Researcher: The target is a bacterial GIY-YIG nuclease family protein: MSKSGNEGSDSETRCWSVYVLLCRGGSYYTGIAKDVAARFEKHRQGKGAAYTRINPPEKLLYQENGLTRPEALVREAQIKSMPRRKKEELVREK

The starting nanobody, numbered sequentially along its chain, is: QVQLQESGGGLVQAGGSLRLSCAASGNISSLDVVGWYRQAPGKEREFVAAIISSGRTYYADSVKGRFTISRDNAKNTVYLQMNSLKPEDTAVYYCASLVDNYWGQGTQVTVSS

Predicted structure:
């Protein structure tokens, strides 16, 4: 039996994650991705973002899966706005 | 190709209310995620509230219970109702499409004591 394609709108699928990295110097970087491990590796290679090229990532601290793309974008915005202490609480509760 | 125009800012006394509007024009496919941000003098821009296409809403802790985000799809407009305003809410407020990373020009909100 052939399988139908599984294409759907990004806004409807729950294949997105939000994640937090620990970067050199102790800073946090927040992003979204469908494949966090692959995205983390791109950051390590200096191919992820300008910030992480300057401040290389050392560790993946937090990952929240099962989001639609709109949900991930908002979650990213919420986390970026958190003061450091709140981010530390977030990553500790994982 | 989407343009976002904020309006509704102004001077208001502490305890007062304002309603900000974010009207979208052009190719409007970018309204799946609309957010409000603010930037006070000398501070970094911070998240305030967002609404996604399903109607779900999100708020920063500092504004929960005082601010309400809503959308009128017929008018392609997102609103931020700001109640119980405090001097700490003084800032330039920006709306943004997070899908396309388009930003409005900002509207000044000043809350006097």

Modeller: All structures and binding outcomes here are computed predictions, not measurements.

Researcher: Does D32T, in the binder's CDR1, weaken its hold on the target?

Modeller: No, the predicted hold is about the same. Asp32 only grazes the target's Ser11 and Pro70, and threonine grazes just Pro70, so the charge seems to matter little. The starting design remains the parent sequence.

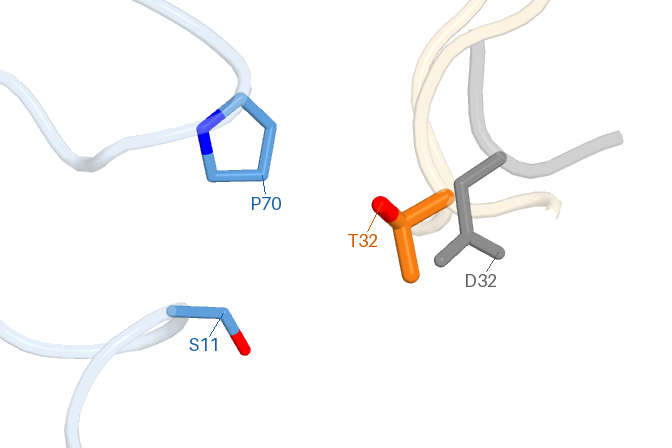
D32T beside target Ser11 and Pro70, with the old side chain gray, the new one orange and target residues blue. Each close-up shows one of several predicted models, with close polar atoms joined by dashes; the description keeps to bonds found in a majority of the models.

Researcher: What is the expected affinity change for Y58V, in CDR2?

Modeller: A large decrease. Tyr58 lies against the target's Val74 and Gln78, whereas this candidate has no reliable docked position. The short valine probably cannot replace the ring's coverage in this setting.

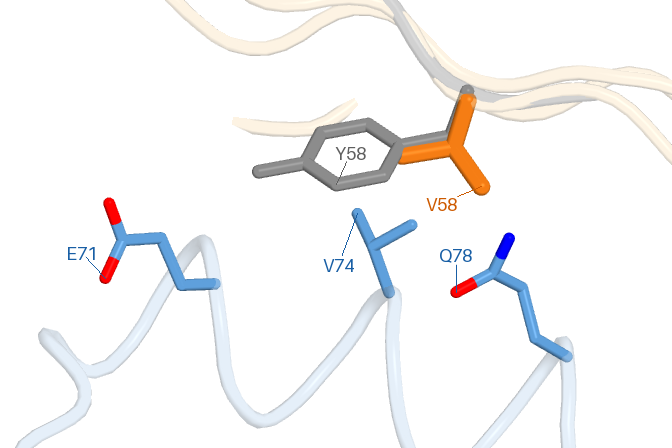
Y58V laid onto the parent's pose, near target Glu71, Val74 and Gln78.

Researcher: Tell me what L98F, in CDR3, does to predicted affinity.

Modeller: It raises it. Leu98 contacts the target's Leu73, while phenylalanine rests on neighbouring Val74. The broad ring may fit this hydrophobic helix face better. This candidate becomes the parent sequence.

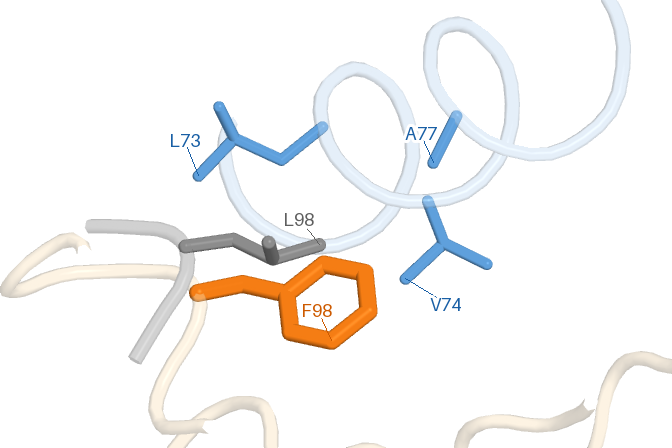
L98F with target Leu73, Val74 and Ala77.

Researcher: With Phe98 present, does Y58V tighten or loosen the modelled complex?

Modeller: It loosens it greatly. Tyr58 touches the target's Val74 in this parent, and with valine the binder again cannot be placed reliably. Tyrosine stays.

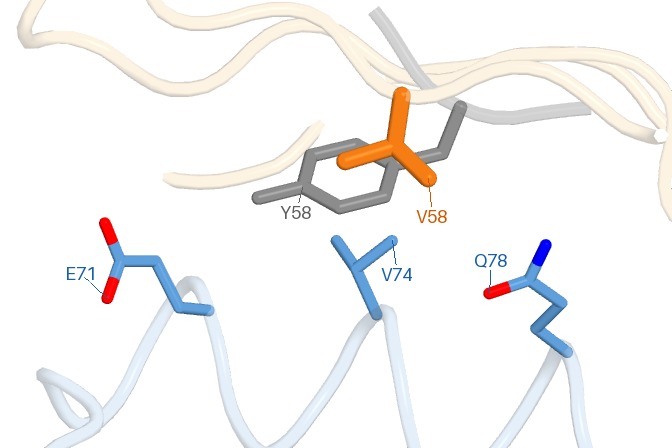
Y58V with target Glu71, Val74 and Gln78.

Researcher: Does V33P, in CDR1, reduce the binder's hold?

Modeller: No, the predicted hold becomes firmer. Val33 touches only the target's Pro70, but proline also reaches Leu73 and Val74, although the binder's Phe98 loses its Val74 contact. Proline's compact nonpolar ring plausibly suits this patch and may also stiffen the loop. It joins Phe98 in the parent sequence.

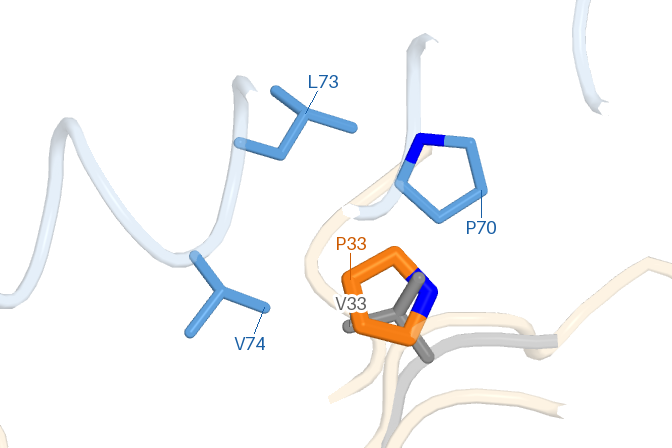
V33P with target Pro70, Leu73 and Val74.

Researcher: What affinity change is expected from Y58V on this new parent?

Modeller: A decrease. Valine keeps the contact with the target's Val74, and the binder's Ile52 gains one there, but the Gln78 contact made by tyrosine disappears. Shorter reach is a likely cause, and the substitution is not kept.

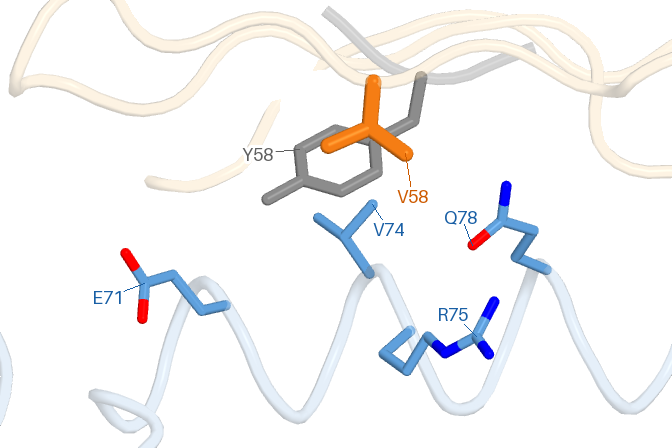
Y58V with target Glu71, Val74, Arg75 and Gln78.

Researcher: Tell me what P33M and Y58T together do to affinity.

Modeller: They lower predicted affinity sharply, leaving no dependable pose. Pro33 covers the target's Pro70, Leu73 and Val74, and Tyr58 covers Val74 and Gln78. Methionine is longer and more flexible, threonine smaller than tyrosine, and either could be responsible.

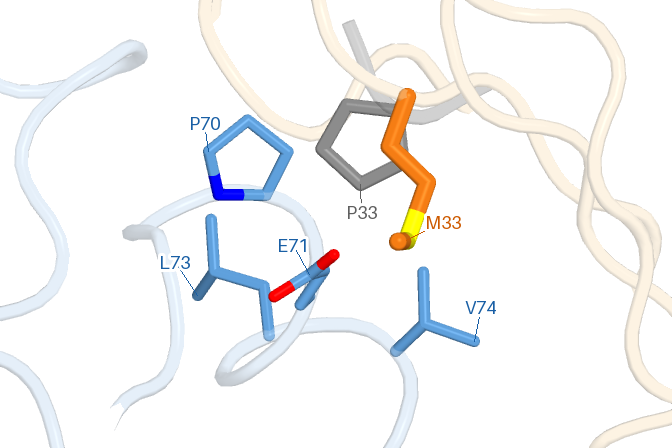
P33M laid onto the parent's pose, near target Pro70, Glu71, Leu73 and Val74.

Researcher: In the model, does I52Y, in CDR2, tighten or loosen the complex?

Modeller: It loosens it greatly. Ile52 sits on the target's Pro70, and with tyrosine no convincing arrangement emerges. The hydroxyl or the added bulk might fit poorly in this parent, but the contacts cannot say.

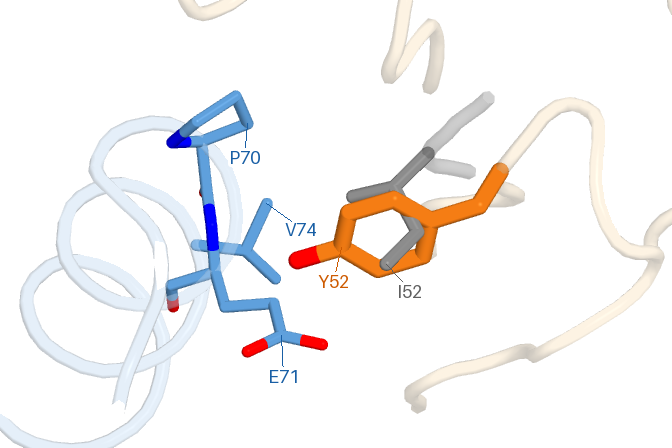
I52Y with target Pro70, Glu71 and Val74.

Researcher: Does Y58I weaken the hold?

Modeller: Yes, the predicted hold is reduced. Like valine on this parent, isoleucine keeps the target's Val74 and misses Gln78. Hydrophobicity alone apparently does not replace the ring here, so the parent sequence is unchanged.

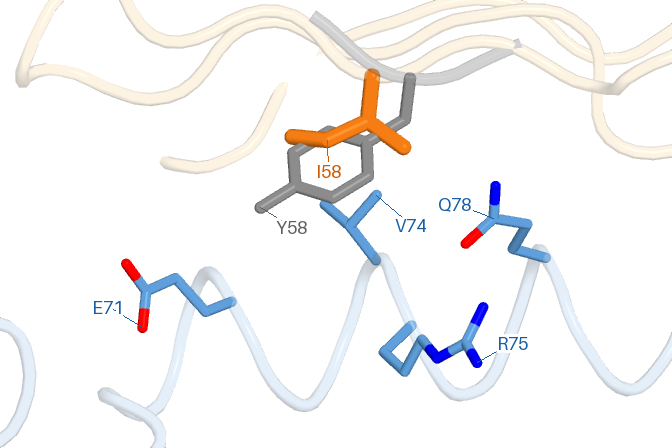
Y58I with target Glu71, Val74, Arg75 and Gln78.

Researcher: What is the expected change for P33L combined with R56K, in CDR2?

Modeller: A large decrease, with no trustworthy pose. The parent has Pro33 on the target's hydrophobic patch and Arg56 in a salt bridge with the target's Glu71. Leucine may crowd the patch, or lysine may lack arginine's reach despite keeping the charge. This candidate cannot separate the two.

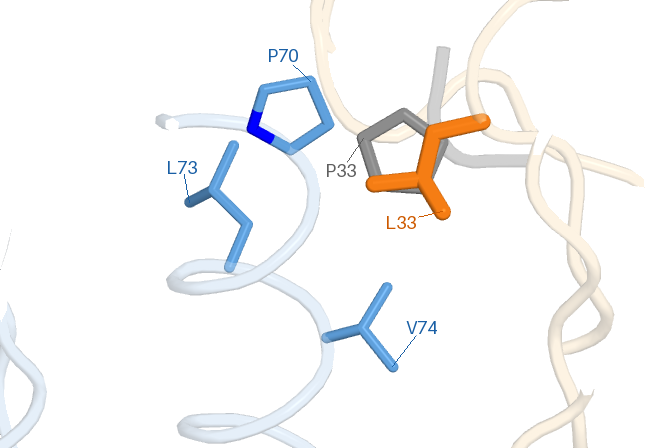
P33L with target Pro70, Leu73 and Val74.

Researcher: Tell me what I52N with R56F does to affinity.

Modeller: It lowers predicted affinity steeply, and the docking becomes uncertain. Asparagine puts a polar group where Ile52 meets the target's Pro70, while phenylalanine removes the charge that pairs with Glu71. Both could contribute.

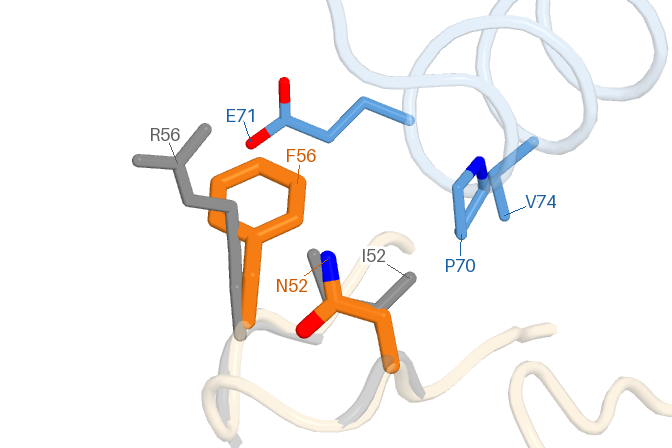
I52N and R56F laid onto the parent's pose, near target Pro70, Glu71 and Val74.

Researcher: Do I52F and Y58V together tighten or loosen the modelled complex?

Modeller: They tighten it. Where Ile52 touches only the target's Pro70, phenylalanine spans Pro70, Glu71 and Val74. Val58 now reaches both Val74 and Gln78, as tyrosine does. In CDR3, Phe98 regains Val74 and Val99 meets Pro70. In exchange, the binder's Asp32 leaves Pro70, Pro33 leaves Leu73, and Phe47 loses a backbone hydrogen bond to Ser81.

Y58V alone is unfavorable on the same parent, so its effect seems to depend on its neighbour. Perhaps a larger residue at 52 and a smaller one at 58 share the space well, though no candidate isolates I52F. Both enter the parent sequence.

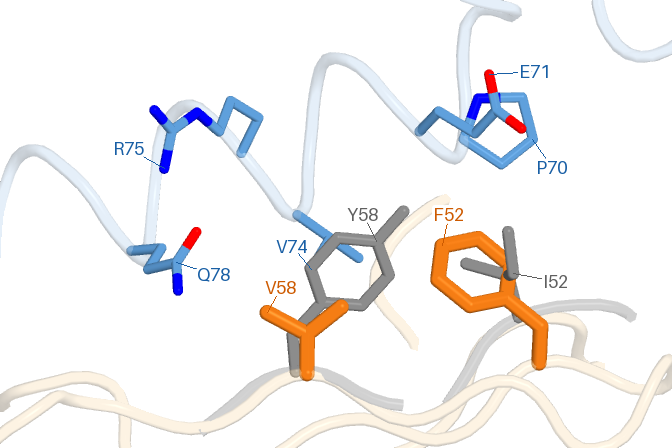
I52F and Y58V with target Pro70, Glu71, Val74, Arg75 and Gln78.

Researcher: Does F98V reduce the hold?

Modeller: Yes, the predicted hold is much weaker. Phe98 rests on the target's Val74, while valine makes no persistent contact, and the binder's Pro33 loses Val74 too. Valine is probably too short to bridge the gap.

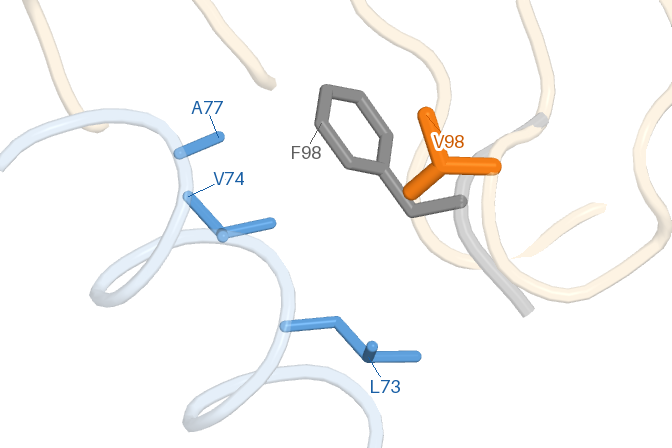
F98V with target Leu73, Val74 and Ala77.

Researcher: What affinity change is expected for F52W?

Modeller: A large decrease. Tryptophan retains the target's Glu71 and Val74 but loses Pro70, and the binder's Pro33 comes off Val74. The larger ring may disturb a close fit, so Phe52 stays.

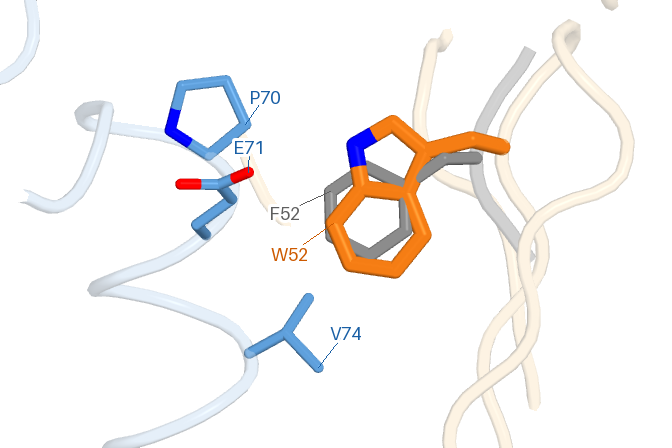
F52W with target Pro70, Glu71 and Val74.

Researcher: Tell me what P33N plus F52A does to affinity.

Modeller: It lowers predicted affinity greatly, and no reliable pose remains. Pro33 and Phe52 both cover the target's Pro70 and Val74. A polar asparagine and a tiny alanine presumably strip away much of that nonpolar cover, in unknown shares.

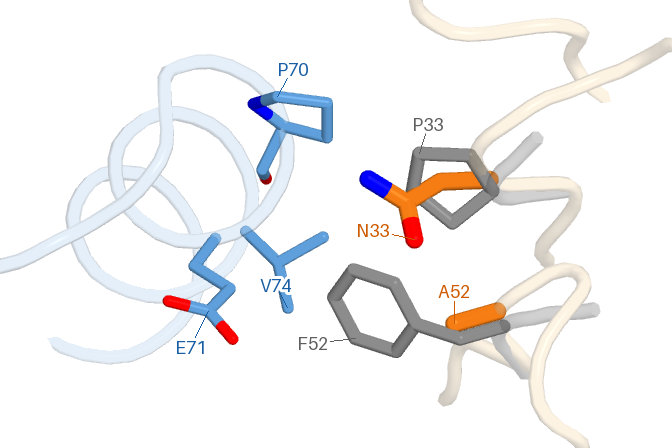
P33N and F52A laid onto the parent's pose, near target Pro70, Glu71 and Val74.

Researcher: In the model, does F52R with V99M tighten or loosen the complex?

Modeller: The pair loosens it severely, leaving the binder's placement uncertain. Phe52 and Val99 both touch the target's Pro70. Arginine brings charge to a largely nonpolar spot, despite nearby Glu71, and methionine needs more room than valine. Neither can be blamed alone.

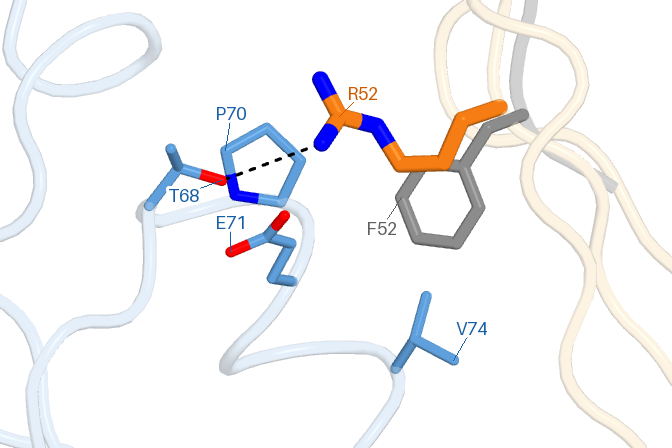
F52R with target Thr68, Pro70, Glu71 and Val74.

Researcher: Does R56Y weaken the hold?

Modeller: Yes, the predicted hold drops sharply. Arg56 lies against the target's Glu71 and forms a salt bridge with it, whereas neutral tyrosine finds no lasting partner. The binder's Pro33 also loses Val74, and Val58 loses Gln78, suggesting that the charge pair steadies the surrounding packing. Arginine stays.

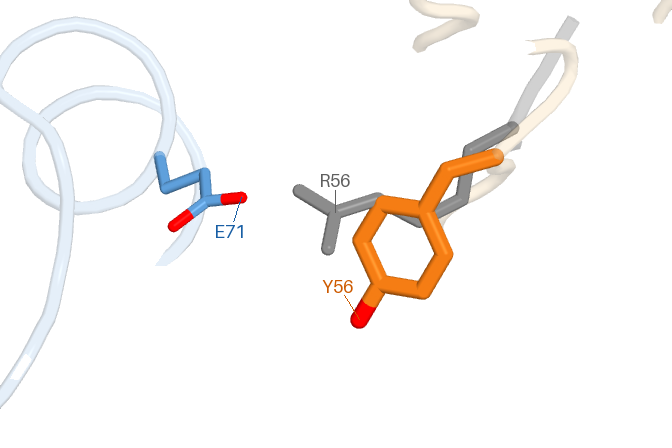
R56Y with target Glu71.

Researcher: Which design comes out best?

Modeller: The one carrying V33P, I52F, Y58V and L98F. It has a confidently modelled interface and is predicted to bind far better than the start: QVQLQESGGGLVQAGGSLRLSCAASGNISSLDPVGWYRQAPGKEREFVAAIFSSGRTVYADSVKGRFTISRDNAKNTVYLQMNSLKPEDTAVYYCASFVDNYWGQGTQVTVSS

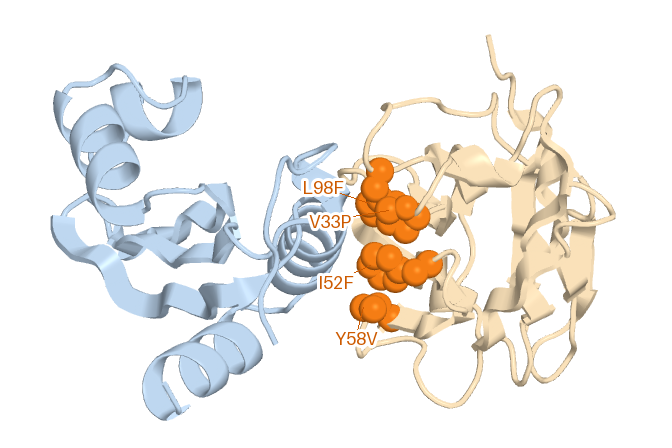
The whole final complex, with the target pale blue, the binder pale orange and side chains that differ from the start as orange spheres.

Researcher: What does this target want from a binder?

Modeller: The predictions favor closely fitted nonpolar cover over the target's helix around Pro70 and Val74. On the binder, that means compact proline at 33, phenylalanine at 98, and phenylalanine at 52 paired with valine at 58. With isoleucine at 52, tyrosine is preferred at 58. They also favor arginine at 56, opposite the target's Glu71.

Other binder contacts support this core, though no candidate tests them individually. Phe47 lies on Val74, Ala77 and Gln78, Ala50 on Val74, and Val99 on Pro70. The Tyr59 backbone hydrogen-bonds to Gln78, and Asp61 forms a salt bridge with Lys86.

The predictions argue against tyrosine or tryptophan at 52 in the settings tried, shrinking 98 to valine, removing the charge at 56, and shortening 58 on its own. Every candidate that replaces Pro33 also fares poorly, though always alongside a second substitution.